Engineer: The target is an alkyl transferase from Diabrotica, possibly one domain of it: MPWIQSKLSIFHKLCLRVLKQGPIPEHIAIIMDGNRRFAKNKKIETIQAHSLGFSTLIECHEWFRELGIRELTVYAFSTENLKRTKEEVEDLMQLAEESFSDVLKEESVFRREGIRLRIIGDVTQIPEHVRKAIDRACEVTKDNNEFIFNVAFFYVARDEIAASVKSVVEGVQEGCFKCEDISEDLISKSLYSQFDKNPDMMIRTSGEVRLSDFLLWQLSESYLYFTDVLWPDFSLWHLFTIIFSYQRSCGFMNLQK

The starting design is a 63-residue minibinder: MNPEIKRFLRIVKRFVDRVENGEGDDDDNEAEFRRIVRKGIRLYKRLDIDEREDLLMALMRAA

Backbone model:
Amino acid sequence: MPWIQSKLSIFHKLCLRVLKQGPIPEHIAIIMDGNRRFAKNKKIETIQAHSLGFSTLIECHEWFRELGIRELTVYAFSTENLKRTKEEVEDLMQLAEESFSDVLKEESVFRREGIRLRIIGDVTQIPEHVRKAIDRACEVTKDNNEFIFNVAFFYVARDEIAASVKSVVEGVQEGCFKCEDISEDLISKSLYSQFDKNPDMMIRTSGEVRLSDFLLWQLSESYLYFTDVLWPDFSLWHLFTIIFSYQRSCGFMNLQK
Amino acid sequence: MNPEIKRFLRIVKRFVDRVENGEGDDDDNEAEFRRIVRKGIRLYKRLDIDEREDLLMALMRAA
């Protein structure tokens, strides 16, 4: 069949096959940072840079599938982003609604490739028109099991942790647990995310070296990779370099054991 | 650069040139690609971590 019909060059496909002989992360988390700086540098509107960044994310999914990566979590919108201008926030909500509605189309990659969409965040803060698009997209993809795509939307980790604690306290009050049963594992199981496996690594673009309230509980043992590239410029070359760095770190950790 | 890496890159380049010139049918090209992948994997496993980086970077630059 059409191994040559892929847009990837033969060299890229060979690199993917060879790279797969080392450890491959099963679950990657990404802070896709730098869209606003990209817009400033290119002298384009901020929403145009966000749209280009979304196109980069879609392309990146094909690379992940080829490497055997099965789960991706992205930081799409934090509650701190509400400090941006009203116009930018509204533009982002429009882009989000369109993007989630595209999941419903017959030709969508979610339907063809068996991608399950999940949302992580405070759904009560999401504008109703976006939430409706999200709910439909999640419902249509809920039984897909080939790849999991988590979108942290209206999300900060401290809210998630607080919500988990509240849920555990309610369970104690209702007699489902005793105080003595409260543990790290119980809190973990009560988080919004409820990952089967926490991210093996996290990538942040645009040169910032901090977590910005992203997955503070779940990233404790993750390999953290920070790079200067702006998200719309993220390429397959950047991904190969990052995955090889992950493989090098796995060898280093094994020697320490 | 390890001579085995250079030799392998020549094999890959020759294959790519044949495919781009339209030589062979899809079944023949896929079979040859699988052979090249097996050779690349065997080479990669013999290489130390720094040589593995050399191979991957050379393949990426050739793309």

Where do they meet?

Analyst: The binder's three helices cover a largely hydrophobic surface formed by the target's Ile10 to Gln21 and Trp237 to Arg248, with target Trp3 at one edge. Every structure and outcome here is computed, and none has been confirmed by experiment.

Engineer: Taking the starting design as the incumbent, is there any binding benefit from p.Arg52Tyr?

Analyst: None. It's predicted to be a severe liability. In helix 3, Arg52 rests against target Phe244. Tyrosine also reaches target Val18, Leu19 and Met253, but binder Tyr44 loses Val18 and its hydrogen bond to Gln247, and binder Phe8 loses Leu14. The new ring may disturb more than it adds.

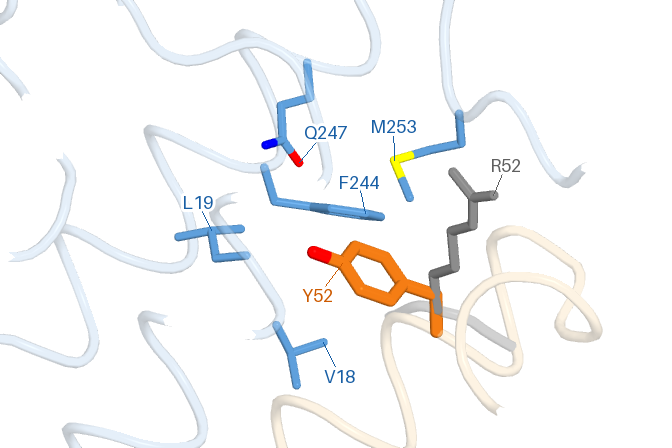
The p.Arg52Tyr substitution near target Val18, Leu19 and Phe244, with the old side chain gray, the new one orange and target residues blue. These views use one predicted model apiece and draw its polar contacts as dashes; only those that persist from model to model count as bonds in the text.

Engineer: Were the binder to carry p.Arg52Phe, how would it fare?

Analyst: Likely better, and it becomes the incumbent. Phenylalanine keeps target Phe244 and adds Leu19. The pose shifts, bringing binder Ile41 onto Val18 and Tyr44 onto Phe244, though binder Asp50 loses its salt bridge to Arg248. Without a hydroxyl to accommodate, the ring may suit this greasy patch better than tyrosine does.

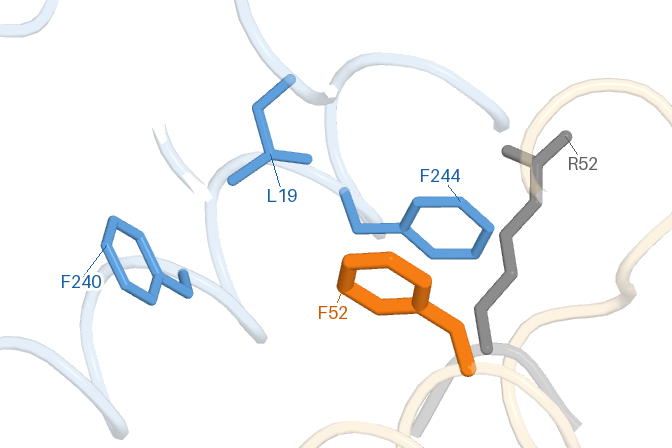
The p.Arg52Phe substitution near target Leu19 and Phe244, with the old binder laid onto the new pose.

Engineer: Should the combination of p.Phe8Tyr, p.Glu30Asp, p.Ile36Tyr and p.Ala62Asn be avoided?

Analyst: Yes, predicted binding drops. Binder position 30 loses its hydrogen bond to target Trp3, and Tyr36 only grazes target Leu14, which isoleucine sat against. Positions 8 and 62 keep target Leu14 and Phe11 respectively. No single substitution can be blamed.

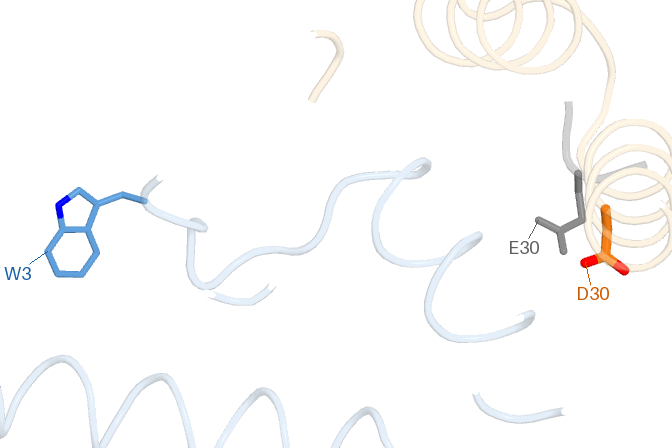
The p.Glu30Asp substitution beside target Trp3.

Engineer: Any benefit from p.Glu30Asp alone?

Analyst: No predicted benefit, no harm. This time the shorter acid in helix 2 keeps the hydrogen bond to target Trp3, so it cannot by itself explain the previous trial.

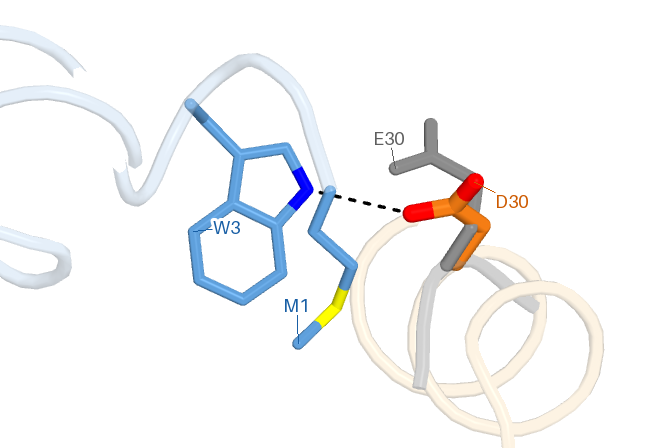
The p.Glu30Asp substitution near target Met1 and Trp3.

Engineer: How would p.Ile41Lys fare?

Analyst: Likely on par with the incumbent. Lysine preserves this helix 2 position's contacts with target Val18 and Gln21, presumably through its hydrocarbon stem. An added backbone hydrogen bond with Gln21 brings no evident gain.

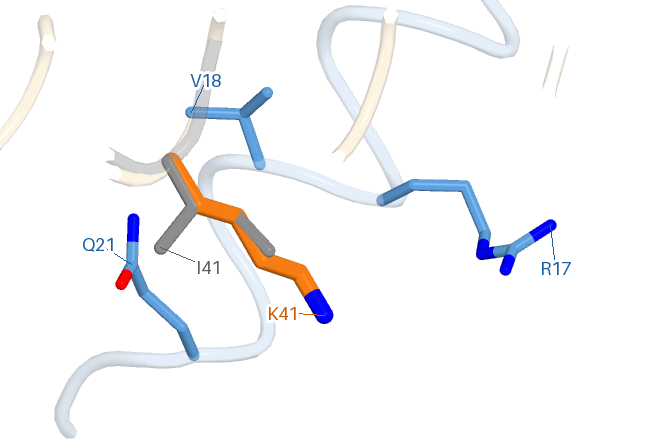
The p.Ile41Lys substitution near target Val18 and Gln21.

Engineer: Should p.Phe8Ile, p.Val19Met, p.Asp26Leu and p.Asn29Asp together be avoided?

Analyst: Yes, modelled binding weakens. In helix 1, position 8 loses target Leu14, and position 19 keeps Ile10 but loses Trp3. In helix 2, positions 26 and 29 give up their hold near the target's N-terminus, already faint for 29. These losses may add up.

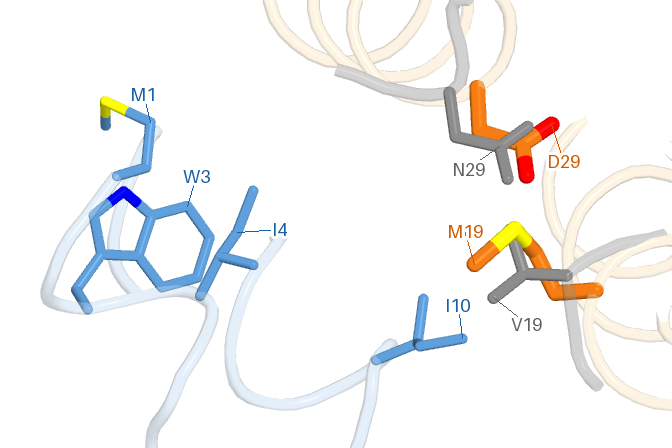
The p.Val19Met and p.Asn29Asp substitutions near target Met1, Trp3 and Ile10.

Engineer: Any benefit from p.Glu20Ala, p.Phe33Glu and p.Phe52Arg?

Analyst: Yes, a predicted benefit, and all three carry forward. Phe33 lay against target Ile10, Lys13, Leu14 and Arg17. Glutamate keeps Ile10 and Lys13 and forms a salt bridge with the lysine. The restored Arg52 keeps target Phe244 but drops Leu19, while position 20 has no steady contact either way. The pose also shifts, so the charge pair cannot claim the credit.

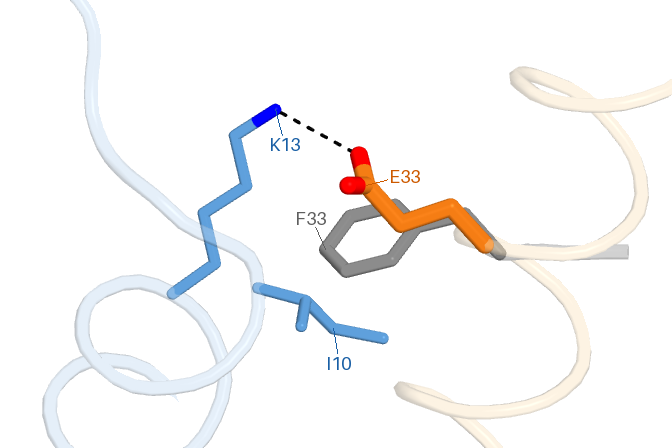
The p.Phe33Glu substitution near target Ile10 and Lys13, with the old binder laid onto the new pose.

Engineer: Were the binder to carry p.Val37Ile, how would it compare?

Analyst: Likely level with the incumbent, which stays. Valine in helix 2 already touches target Leu14 and Arg17. The extra carbon reaches Lys13 too, apparently to little effect.

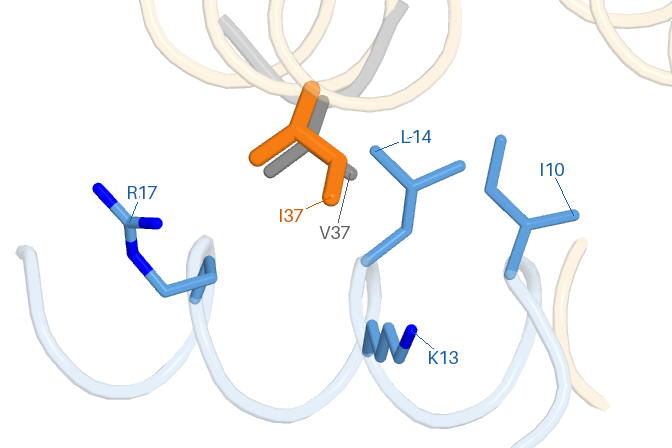
The p.Val37Ile substitution near target Lys13, Leu14 and Arg17.

Engineer: Should p.Val37Ile be avoided alongside p.Gly40Val, p.Arg42Lys and p.Tyr44Val?

Analyst: No, the set boosts predicted binding and becomes the incumbent. Gly40 hardly reached the target, whereas valine meets Leu14 and Arg17. Val44 keeps tyrosine's contacts with target Val18 and Gln21. Ile37 trades target Leu14 for Lys13, and position 42 stays off the interface. Binder Leu55 gains Val18, and Arg52 hydrogen-bonds to the backbone of target Gln21. Redistributing bulk along helix 2 may improve the fit, though no substitution is isolated.

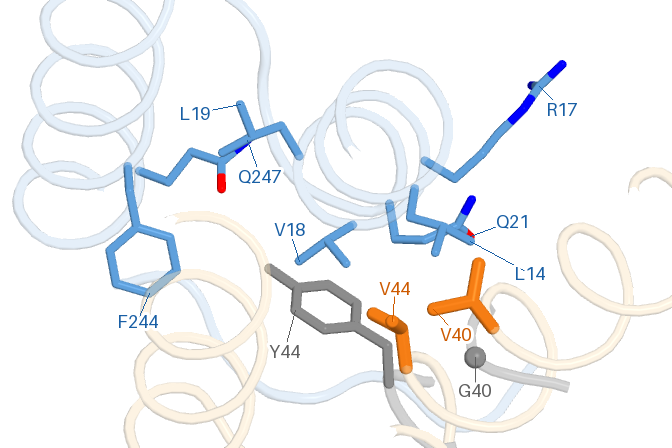
The p.Tyr44Val and p.Gly40Val substitutions near target Leu14, Arg17, Val18 and Gln21.

Engineer: Any benefit from p.Ile37Leu, p.Lys45Glu, p.Arg52Ile and p.Ala62Thr?

Analyst: Neither benefit nor harm is predicted. Ile52 keeps target Phe244 but cannot make arginine's hydrogen bond. Leu37 adds target Leu14, Thr62 stays on Phe11, and position 45 loses a marginal contact with Gln21. Gains and losses may cancel.

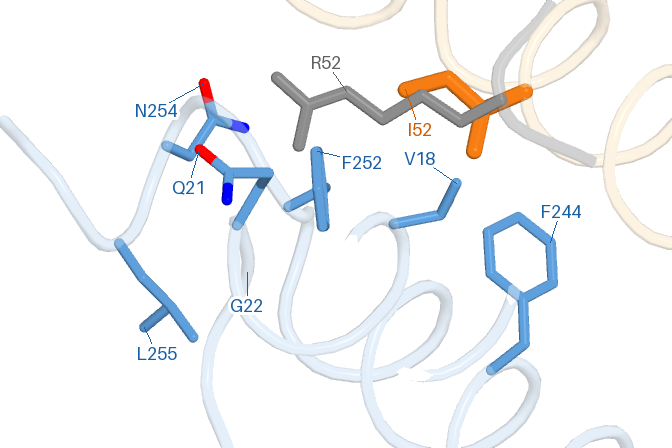
The p.Arg52Ile substitution near target Gln21 and Phe244.

Engineer: How would p.Val12Thr fare?

Analyst: Likely on par with the incumbent. Valine in helix 1 touches target Phe11 and Leu14, and threonine keeps only Phe11. Its similar branched shape may be enough despite the hydroxyl.

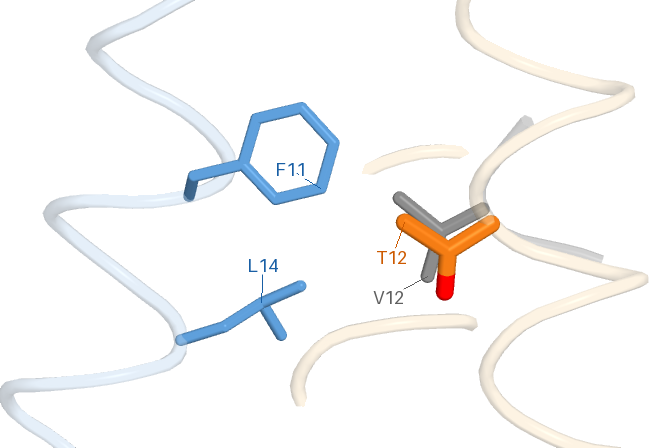
The p.Val12Thr substitution near target Phe11 and Leu14.

Engineer: Should p.Arg46Lys, p.Asp50Asn, p.Leu56Val and p.Leu59Arg together be avoided?

Analyst: Yes, predicted binding falls sharply, and the pose is different. Leu56 lay against target Cys15, Leu19 and Phe244, Leu59 against Leu14 and Cys15, and Asp50 paired with Arg248. Their replacements make no steady contact, and position 46 had none to lose. Shrinking one leucine and putting a charge in place of the other plausibly breaks helix 3's hydrophobic anchor.

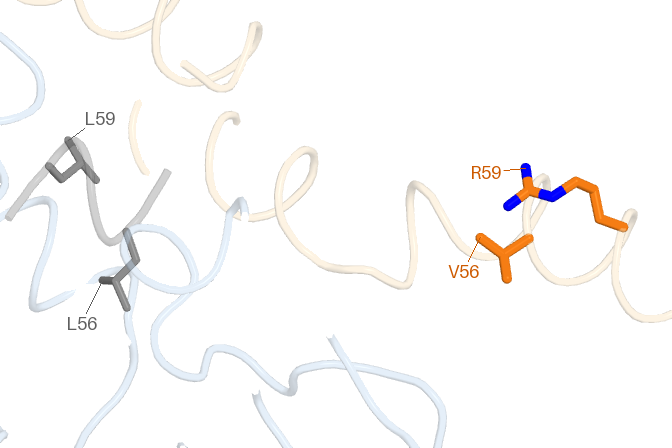
The p.Leu59Arg and p.Leu56Val substitutions, with the old binder laid onto the new pose and no target residue close enough to draw.

Engineer: Any benefit from p.Ile5Val, p.Ala20Glu and p.Val40Gly?

Analyst: No benefit, no harm, by prediction. Binder positions 5 and 20 remain off the interface. Glycine loses target Arg17 and only brushes Leu14, which suggests that Val40 alone does not account for the earlier gain.

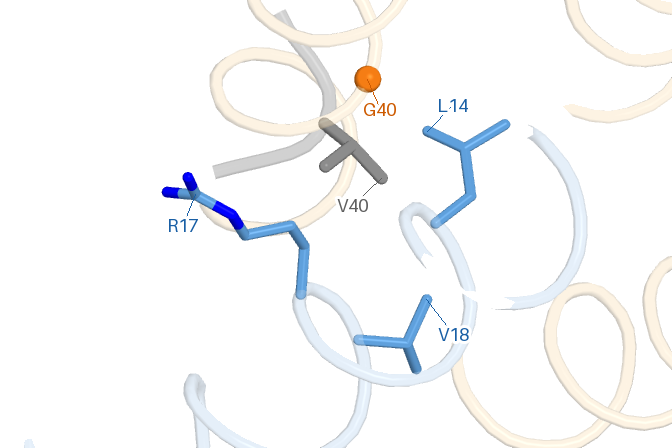
The p.Val40Gly substitution near target Leu14 and Arg17.

Engineer: Were the binder to carry just p.Asp50Asn, how would it fare?

Analyst: Likely as well as the incumbent. The salt bridge to target Arg248 becomes a hydrogen bond, so the charge seems dispensable. That strengthens suspicion of the two leucine replacements in the earlier collapse.

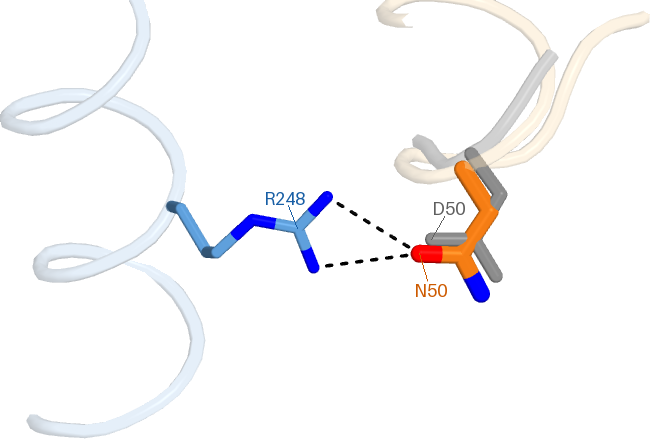
The p.Asp50Asn substitution beside target Arg248.

Engineer: Should p.Glu33Phe be avoided?

Analyst: Not necessarily; it's predicted to be neutral. The ring gives up the salt bridge to target Lys13 but still touches it and Ile10, and adds Trp3 and Leu14. Hydrophobic contact and charge pairing seem to serve about equally here.

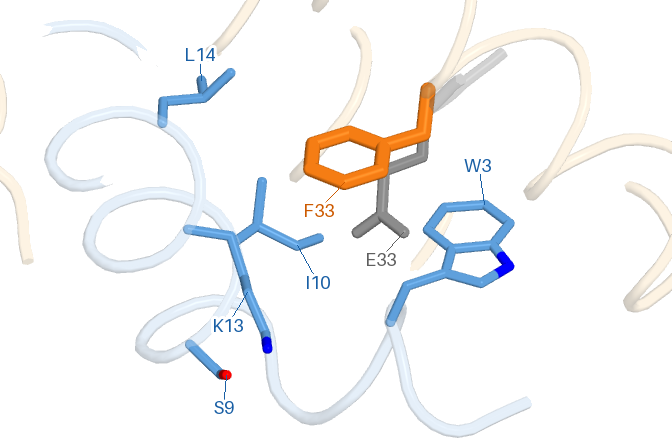
The p.Glu33Phe substitution near target Trp3, Ile10, Lys13 and Leu14.

Engineer: Any benefit from p.Ala20Lys, p.Lys45Ser and p.Arg52Tyr?

Analyst: None. The set is a predicted liability. Position 20 stays clear of the target, and position 45 loses its slight touch on Gln21. Tyr52 keeps target Phe244, adds Val18 and Phe252, and swaps the hydrogen bond to Gln21 for bonds to Gln247 and the Val18 backbone. However, binder Val40 and Ile41 lose Arg17, and Ile49 loses Arg248. Tyrosine may again be unsettling other contacts, though here it is not isolated.

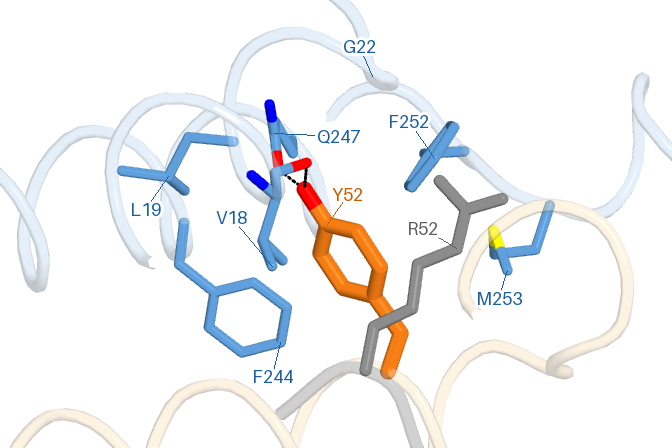
The p.Arg52Tyr substitution near target Val18, Phe244, Gln247 and Phe252.

Engineer: How would p.Val44Leu fare?

Analyst: Likely on par with the incumbent. Leucine keeps target Val18 and Gln21 and adds Arg17, while binder Arg52 loses its hydrogen bond to Gln21. Either aliphatic side chain appears to fit.

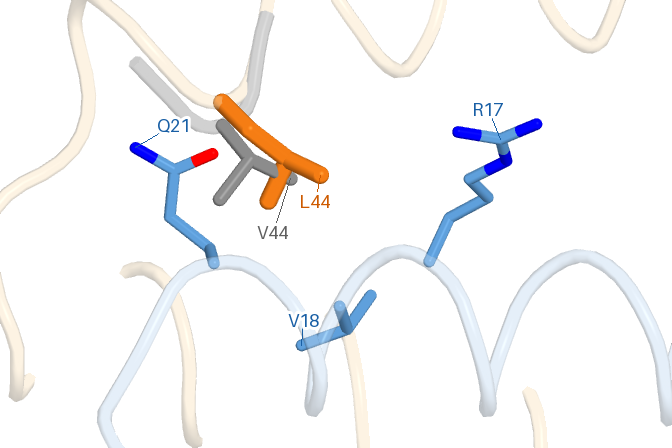
The p.Val44Leu substitution near target Arg17, Val18 and Gln21.

Engineer: Which design comes out best overall?

Analyst: The one carrying p.Glu20Ala, p.Phe33Glu, p.Val37Ile, p.Gly40Val, p.Arg42Lys and p.Tyr44Val, with arginine back at 52. It is predicted to bind far better than the start, with a confidently modelled interface: MNPEIKRFLRIVKRFVDRVANGEGDDDDNEAEERRIIRKVIKLVKRLDIDEREDLLMALMRAA

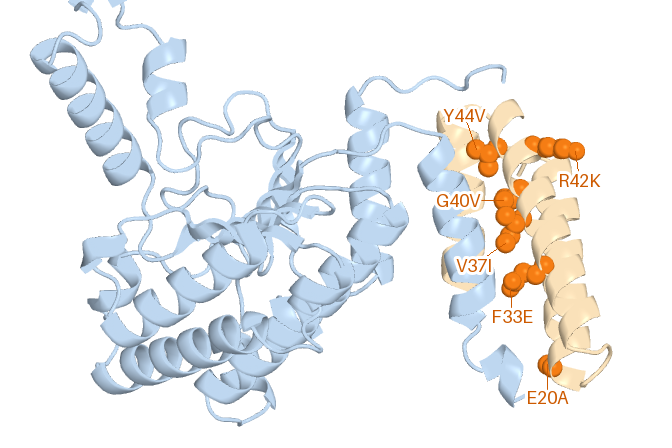
The final complex, with the target pale blue, the binder pale orange and side chains that differ from the start as orange spheres.

Engineer: What does this target want from a binder?

Analyst: The predictions favor a hydrophobic helix 3, with Leu56 and Leu59 covering target Leu14, Cys15, Leu19 and Phe244. Binder Met60 meets Trp237 and Phe240, though no trial varies it. Helix 1 supplies Phe8 against target Leu14, and valine or threonine at 12 against Phe11. On helix 2, aliphatic side chains at 36, 37, 40 and 44 suit the target's stretch from Lys13 to Gln21.

There is more latitude at the edges: glutamate or phenylalanine at 33, isoleucine or lysine at 41, and aspartate or asparagine at 50. Position 52 can meet target Phe244 with arginine, phenylalanine or isoleucine, depending on context. The predictions argue against tyrosine there, against shrinking Leu56 while charging Leu59, and against shedding contacts with target Leu14 and the N-terminus together.